# Substitutions in a nanobody against a staphylococcal DUF960 protein

The site on this DUF960 domain-containing protein from Staphylococcaceae poses a mixed chemical problem. Aromatic and aliphatic side chains offer surface to bury, but they lie among acidic residues and a lysine, which need polar partners or continued access to water. All structures and binding effects described here are computed, and none has been measured.

Target sequence: MKKFTTKTINHLVPKNVQSTLFSLVEKREIEYSRLFNKKPDYLSVFSLKILPNEIKIIFTQEDPEFNQIMTIKNSEYFAIDKIYIFRDDKSDDSFLTMLTPEEY

Starting nanobody: EVQLVESGGGLVQPGGSLRLSCVGSGRILRIRSMGWYRQAPGQEPEFLARITFLGGTDYADSVKGRFTISRDLAKSTVYLQMDYLKPEDTAVYYCNAELFTRGSEAWGQGTQVTVSS

Predicted structure:
Amino acid sequence: MKKFTTKTINHLVPKNVQSTLFSLVEKREIEYSRLFNKKPDYLSVFSLKILPNEIKIIFTQEDPEFNQIMTIKNSEYFAIDKIYIFRDDKSDDSFLTMLTPEEY
Amino acid sequence: EVQLVESGGGLVQPGGSLRLSCVGSGRILRIRSMGWYRQAPGQEPEFLARITFLGGTDYADSVKGRFTISRDLAKSTVYLQMDYLKPEDTAVYYCNAELFTRGSEAWGQGTQVTVSS
């Protein structure tokens, strides 16, 4: 899928974190579609707890309900603890947009 | 379930101004865009203005320069500022939300705007 970020995301969130969150959404899309032959929720919510050497990521969707918790290595602090990724299917191509809740 | 409630309609003289409000409630994170349509008796519904969840705006040619759409994200509210109103602007004005679910939308109940001396 095509991927877009806001200026705030692009400026404040490390690129490896951006790539990880997009990959989690794409994996969710593939796995859910294989099981149920339909798309999962278009809204993905990421709650982040940034620690000295790691980030705890809580990935949730509301409908259908989904929750996944994981940890990744991290050496950089950034001042964002919640991120949205929306899948937009209105055009011929689906695309993902990453933004903060305040930008919604 | 997204609910929309319009307000701000009424009677105004030609050349006057009104500001319409549309408050969204319920599952508002389902909204891709919000906008305004109007319908006068015996007429087809007419698109007026739309604002997307990223803040992009679009206007019908008939109202460009006179109508302005805006939003207050904290209040889940979209506004239509209508200036230099004409008798031809008399209609019921409807708030609309396009949802991220394809083919899904929500409508308000409508608010009457009457432009008459």
């Amino acid at each position: 899928m095509k991927k877009f970020t806001t200026k705030t995301i692009n400026h404040l969130v490390p690129k490896n974190v951006q790539s990880t969150l997009f990959s989690l959404v794409e994996k969710r899309e593939i796995e859910y579609s294989r099981l149920f032959n339909k798309k999962p929720d278009y809204l993905s919510v990421f709650s982040l707890k940034i620690l000295p050497n790691e980030i705890k990521i809580i990935f949730t969707q509301e409908d259908p309900e989904f929750n996944q918790i994981m940890t990744i290595k991290n050496s950089e602090y950034f001042a964002i603890d919640k991120i949205y990724i929306f899948r937009d299917d209105k055009s011929d191509d689906s695309f993902l947009t990453m933004l903060t809740p305040e930008e919604y | 379930e997204v609910q929309l409630v319009e307000s701000g309609g009424g009677l105004v003289q030609p050349g006057g101004s009104l500001r319409l409000s549309c408050v969204g409630s319920g599952r508002i994170l389902r909204i891709r865009s919000m906008g305004w349509y109007r319908q006068a008796p015996g007429q087809e519904p007419e698109f007026l203005a739309r604002i997307t969840f990223l803040g992009g705006t679009d206007y019908a040619d008939s109202v460009k320069g006179r109508f302005t759409i805006s939003r207050d994200l904290a209040k889940s509210t979209v506004y239509l500022q209508m200036d230099y109103l004409k008798p031809e602007d008399t209609a019921v004005y409807y708030c609309n939300a396009e949802l991220f679910t394809r083919g899904s939308e929500a409508w308000g109940q409508g608010t009457q705007v009457t432009v008459s001396s």

Residues are numbered sequentially along each chain, without an antibody numbering scheme. Every substitution is in the binder, and each round is compared with the reference, the best design up to that point.

## Round 1: R30Q/F53N

R30Q/F53N scores below the starting design. In CDR1, Arg30 forms salt bridges with target Asp41 and Glu62, while Phe53 in CDR2 packs against target Phe86, Leu99 and Tyr104. The variant cannot be placed reliably, and either the lost charge or the lost ring could be responsible.

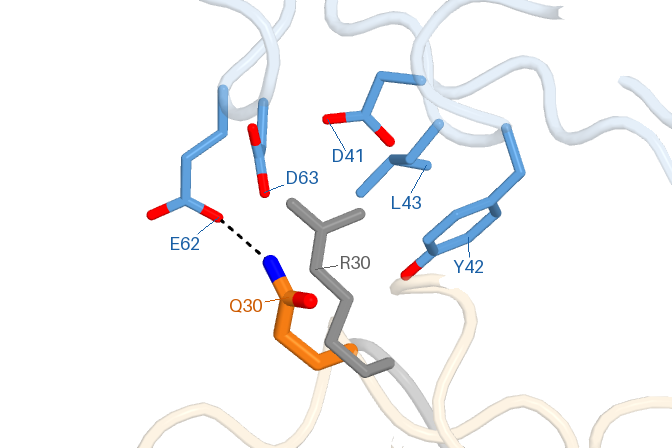
R30Q near target Asp41, Tyr42 and Glu62, with the old side chain gray, the new one orange and target residues blue. Throughout, dashed lines are the polar contacts of just the one model drawn; a bond that most other predictions lack is treated as absent in the text.

## Round 2: L29F/R32K

The pair L29F/R32K is predicted to be harmful. In CDR1, Leu29 rests against target Leu43, Tyr84 and Tyr104, and Arg32 pairs with target Asp88. Hydrophobicity and charge are conserved, so altered shape may matter, but the modelled complex is too uncertain to tell.

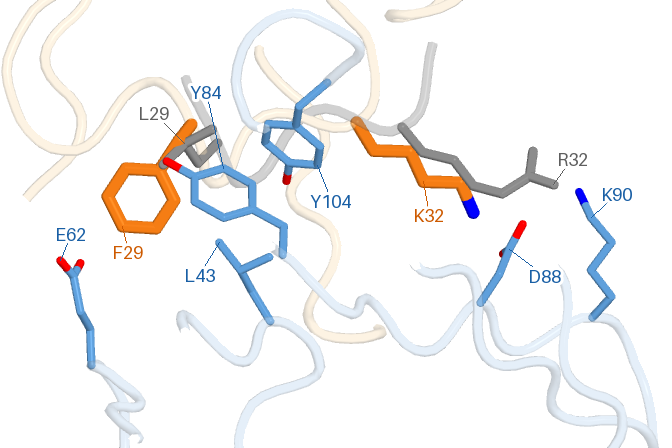
L29F/R32K with target Leu43, Tyr84, Asp88, Lys90 and Tyr104.

## Round 3: L99F

L99F scores far above the starting design and becomes the reference. Leu99 in CDR3 has no stable target contact, and phenylalanine only grazes target Tyr42 and Lys90. However, binder Phe100 gains a main-chain hydrogen bond with target Asp89, and the backbone of binder Arg30 now bonds to target Tyr42 and Tyr104. Although Arg30 and Arg102 of the binder each give up an earlier contact, the ring may help indirectly by positioning the loops.

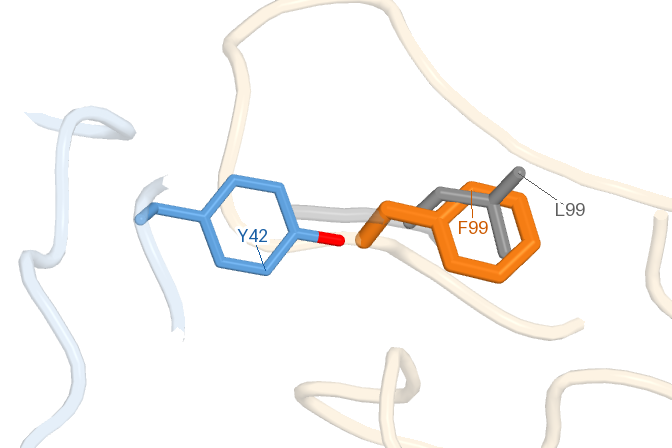
L99F beside target Tyr42.

## Round 4: I31M

On this reference, I31M is predicted to be very harmful. Ile31 in CDR1 hydrogen-bonds to target Tyr104 through its backbone, which methionine could also do. The variant has no dependable binding geometry, and the contacts do not explain why.

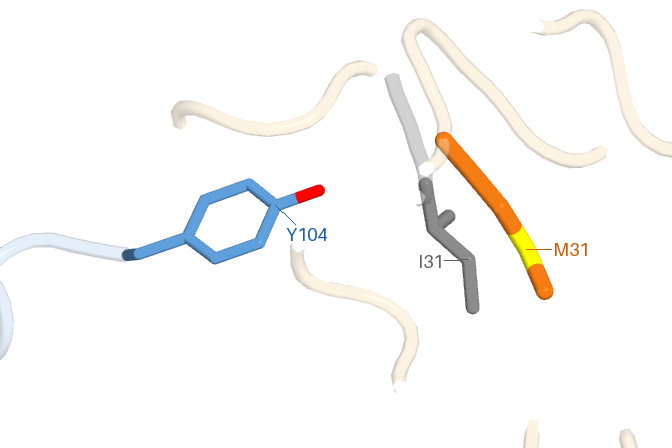
I31M beside target Tyr104.

## Round 5: S104G

S104G is predicted to be harmless, scoring about level with the reference, and is not retained. Neither serine nor glycine at this CDR3 position engages the target steadily. Binder Thr101 gains packing against target Tyr42 without evident benefit.

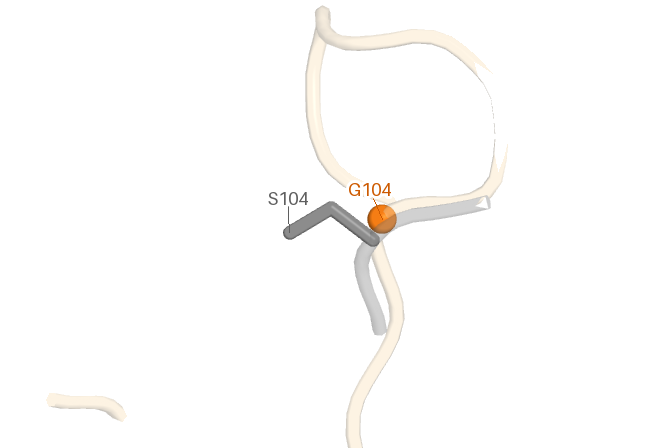
S104G, with no target residue close enough to be drawn.

## Round 6: G56S/F100R

G56S/F100R scores far below the reference and yields no trustworthy complex. Gly56 in CDR2 has no persistent target contact, whereas Phe100 in CDR3 packs against target Tyr42, Phe86 and Asp88. Losing that ring is the more obvious suspect, although serine could also restrict the CDR2 backbone.

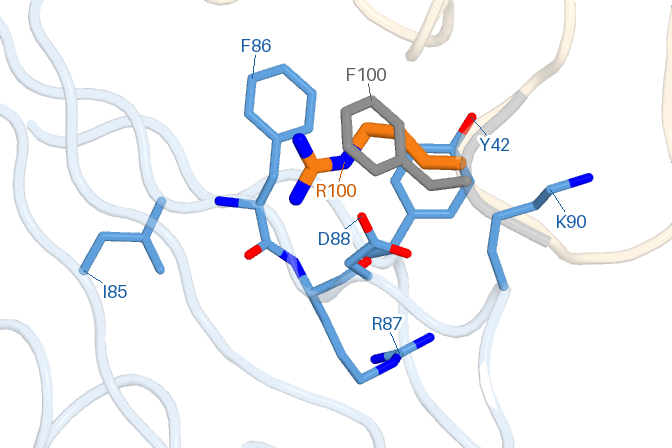
F100R laid onto the earlier design's pose, near target Tyr42, Phe86 and Asp88.

## Round 7: L29R/S104G

The predicted effect of L29R/S104G is harmful. Since S104G alone is neutral, arginine is the likely cause. Arg29 keeps leucine's three packing partners and adds a hydrogen bond to target Tyr84, which may not repay the cost of placing a charge against hydrophobic surface.

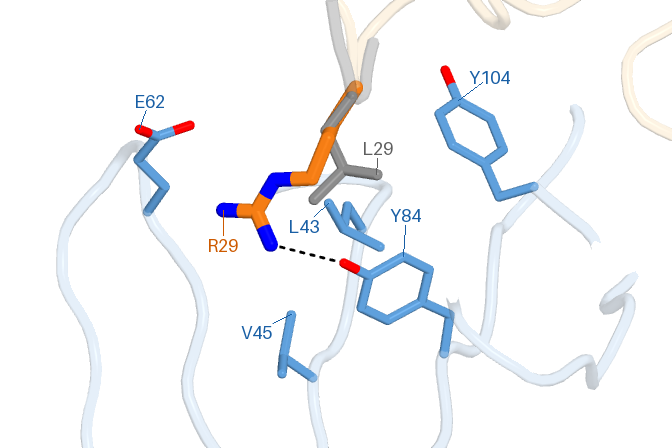
L29R with target Leu43, Tyr84 and Tyr104.

## Round 8: L54M

L54M scores below the reference. Leu54 in CDR2 lightly touches target Thr6, Thr97 and Leu99. Methionine loses the Thr97 contact, and the backbone bond from binder Arg30 to target Tyr104 disappears. Branched leucine may fit this edge better, though such faint contacts are weak evidence.

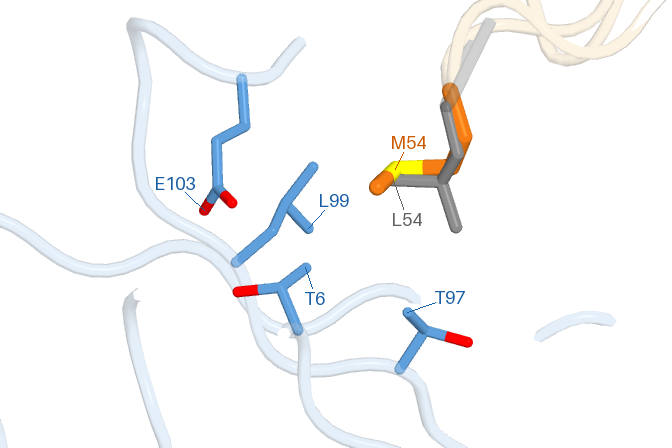
L54M with target Thr6, Thr97 and Leu99.

## Round 9: R32K/F53Y

Together, R32K/F53Y are predicted to be strongly harmful, and the binder's placement becomes uncertain. Lysine may reproduce Arg32's salt bridge to target Asp88 poorly. Tyrosine adds a hydroxyl to a ring that now packs against target Thr97, Leu99 and Tyr104, where it might lack a partner. The two effects cannot be separated.

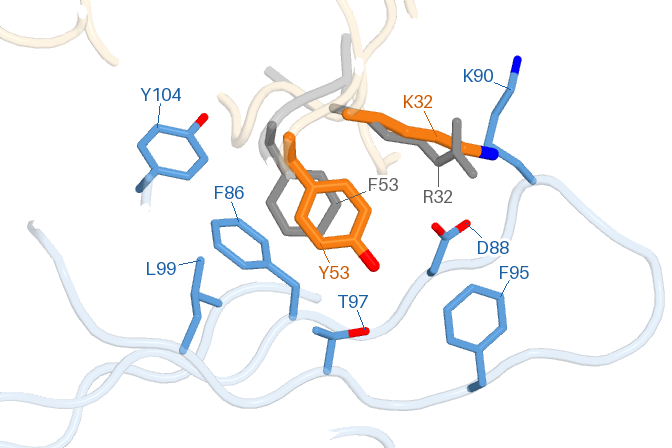
R32K/F53Y laid onto the earlier design's pose, near target Asp88, Thr97, Leu99 and Tyr104.

## Round 10: I31V/F100W

I31V/F100W scores well below the reference, by a large margin. Valine shortens a residue whose backbone bonds to target Tyr104, and tryptophan enlarges the ring lying against target Tyr42 and Phe86. Crowding is plausible, but no reliable model is available to confirm it.

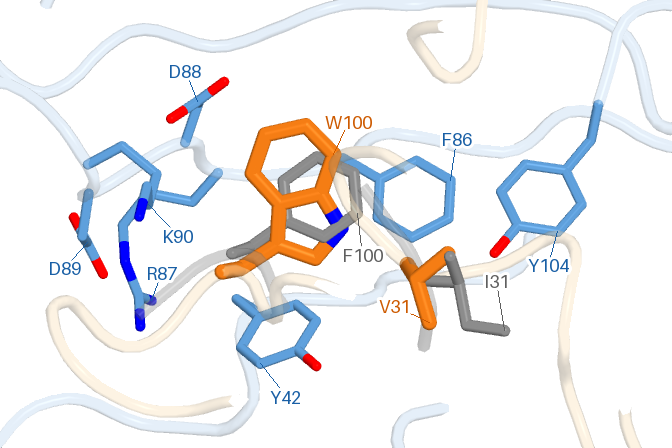
I31V/F100W laid onto the earlier design's pose, near target Tyr42, Phe86 and Tyr104.

## Round 11: R27I/L29Y/E98D

The combination R27I/L29Y/E98D is predicted to be very harmful. It removes the CDR1 arginine that pairs with target Glu62 and Asp63, enlarges binder Leu29, and shortens the CDR3 glutamate that reaches target Lys90. Any of these could account for the poorly defined complex.

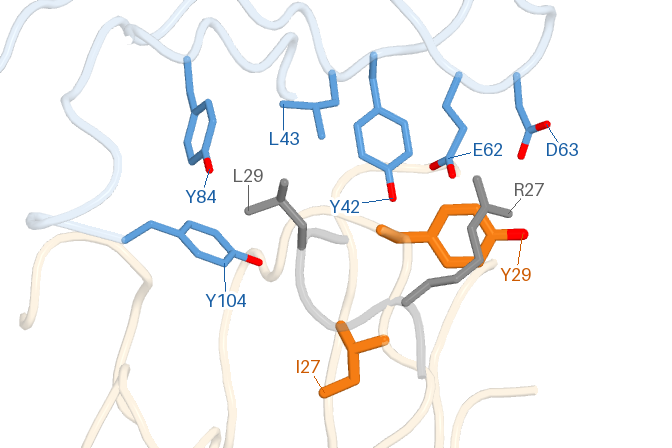
R27I/L29Y laid onto the earlier design's pose, near target Glu62, Asp63, Tyr84 and Tyr104.

## Round 12: R32H/S104G

R32H/S104G is predicted to be helpful, and both substitutions enter the reference. The neutral result for S104G alone points to histidine. His32 replaces the salt bridge to target Asp88 with a hydrogen bond and still packs against target Lys90. Being mostly uncharged, it may satisfy the aspartate without repelling the lysine. As in round 5, binder Thr101 gains contact with target Tyr42.

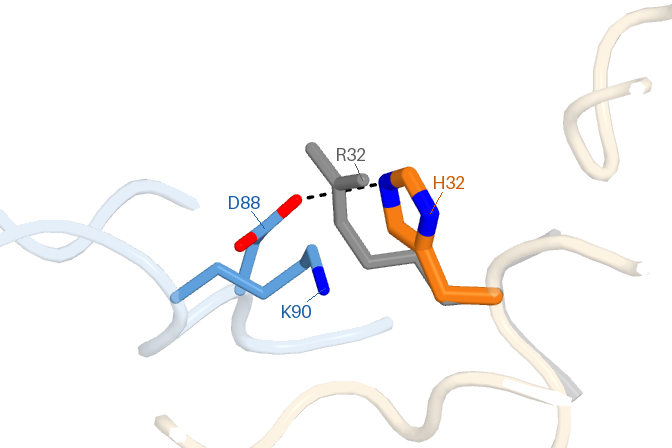
R32H with target Asp88 and Lys90.

## Round 13: I31S/H32L/F53H

I31S/H32L/F53H scores far below the new reference and has no well-defined pose. Leucine cannot supply His32's hydrogen bond to target Asp88, histidine makes binder position 53 more polar, and serine shrinks binder position 31. Their individual costs are unresolved.

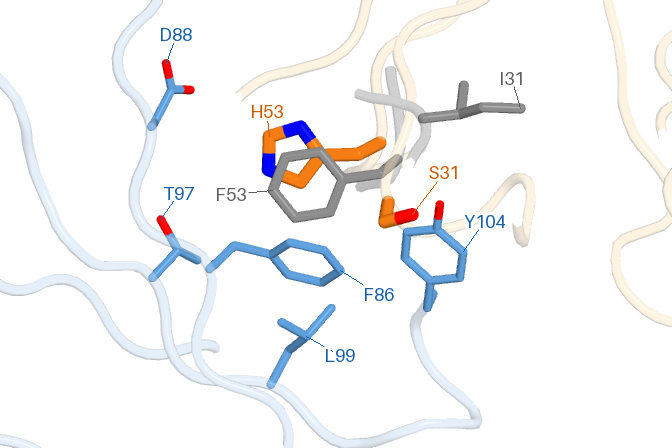
I31S/F53H laid onto the earlier design's pose, near target Thr97, Leu99 and Tyr104.

## Round 14: I28V/I31M/M34R

Scoring above the reference, I28V/I31M/M34R replaces it. All three positions lie in CDR1. Val28 and Met31 preserve the backbone hydrogen bonds to target Tyr104, and position 34 has no stable target contact before or after. The contacts do not explain the gain, and no single substitution can be credited. Since I31M alone scores far lower in round 4, its effect appears to depend on the surrounding sequence.

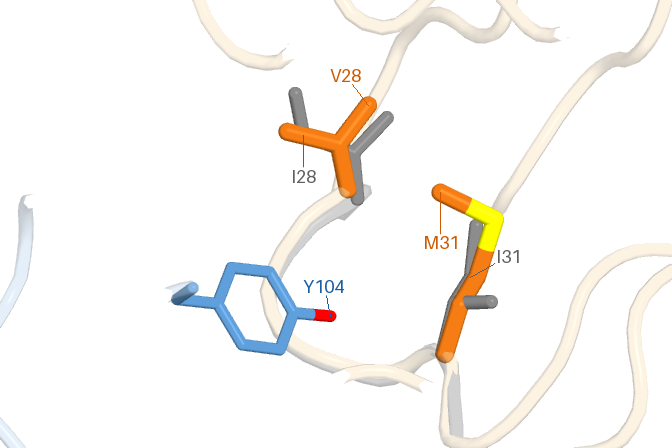
I28V/I31M beside target Tyr104.

## Round 15: L29H

L29H is predicted to be harmful. Histidine keeps leucine's contact with target Tyr104 but loses target Leu43 and Tyr84, and a regained backbone bond from binder Arg30 to target Tyr104 does not compensate. As with arginine, a polar side chain seems ill suited to this patch.

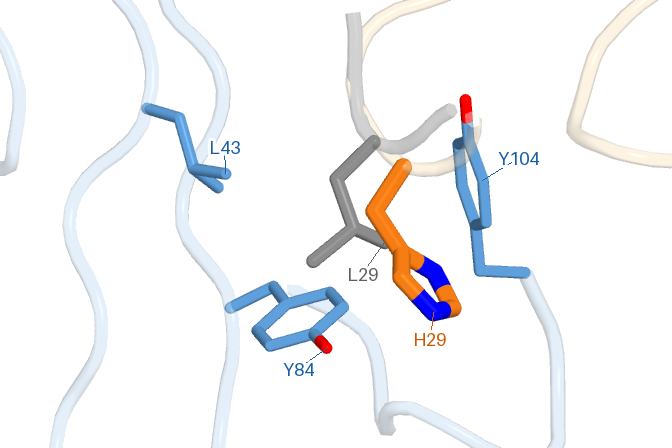
L29H with target Leu43, Tyr84 and Tyr104.

## Round 16: T101S

The T101S variant scores below the reference. Thr101 in CDR3 packs against target Tyr42, whereas serine only brushes that ring and target Asp89 and Lys90. Threonine's methyl group probably supplies the packing.

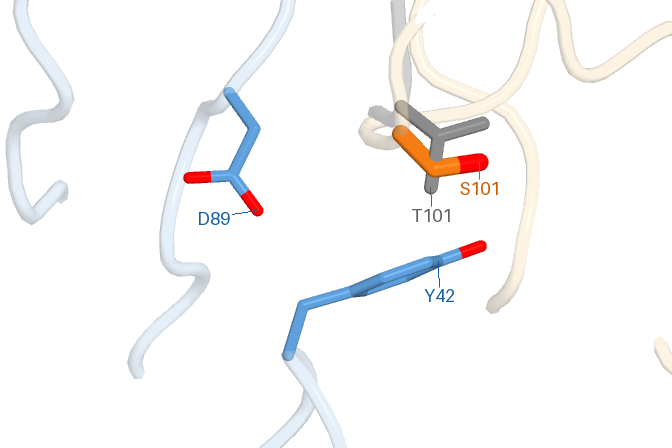
T101S with target Tyr42 and Asp89.

## Round 17: F53L

For F53L, the predicted effect is strongly harmful. Leucine retains contact with target Tyr104 but no longer packs against target Thr97 and Leu99. This isolated substitution suggests that hydrophobicity is insufficient and that the ring's reach matters.

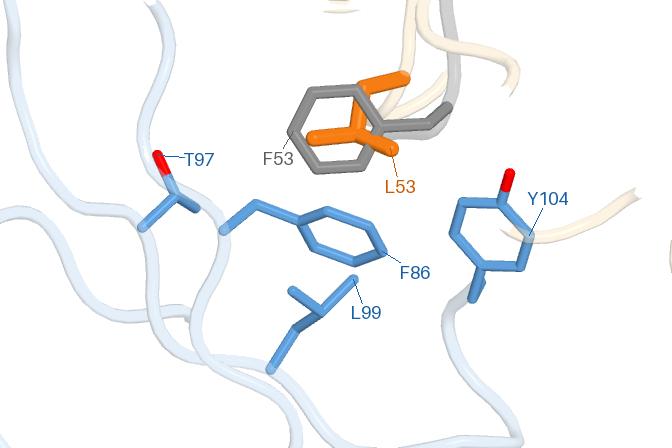
F53L with target Thr97, Leu99 and Tyr104.

## The resulting design

The best design is the round 14 reference, which carries I28V/I31M/R32H/M34R/L99F/S104G. It scores far above the starting nanobody, and its interface is predicted with confidence.

Final sequence: EVQLVESGGGLVQPGGSLRLSCVGSGRVLRMHSRGWYRQAPGQEPEFLARITFLGGTDYADSVKGRFTISRDLAKSTVYLQMDYLKPEDTAVYYCNAEFFTRGGEAWGQGTQVTVSS

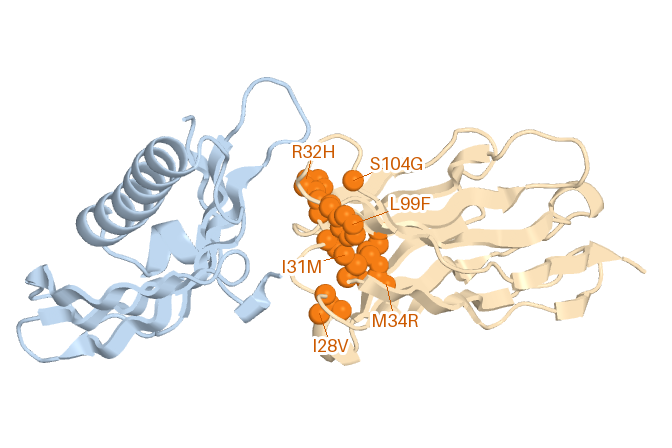
The whole final complex, with the target pale blue, the binder pale orange and side chains that differ from the start as orange spheres.

## What the predictions favor against this target

The predictions favor closely fitted nonpolar side chains around target Tyr104: leucine at binder position 29 and phenylalanine at 53, with backbone hydrogen bonds from 28 and 31. In CDR3, they favor phenylalanine at 99, probably for loop support, while Phe100 and Thr101 cover target Tyr42.

The preferred design also matches the site's charges. Binder Arg27 and Arg30 meet target Asp41, Glu62 and Asp63, binder Glu98 meets target Lys90, and binder Arg102 meets target Asp92, although none of these pairings is tested alone. At binder position 32, between opposite target charges, hydrogen-bonding histidine is favored over arginine.

The predictions argue against polar or charged residues at binder position 29, leucine at 53, methionine at 54 and serine at 101. Replacing binder Phe100 is disfavored on weaker evidence from paired substitutions, and changes at binder position 31 need to be judged together with their neighbors.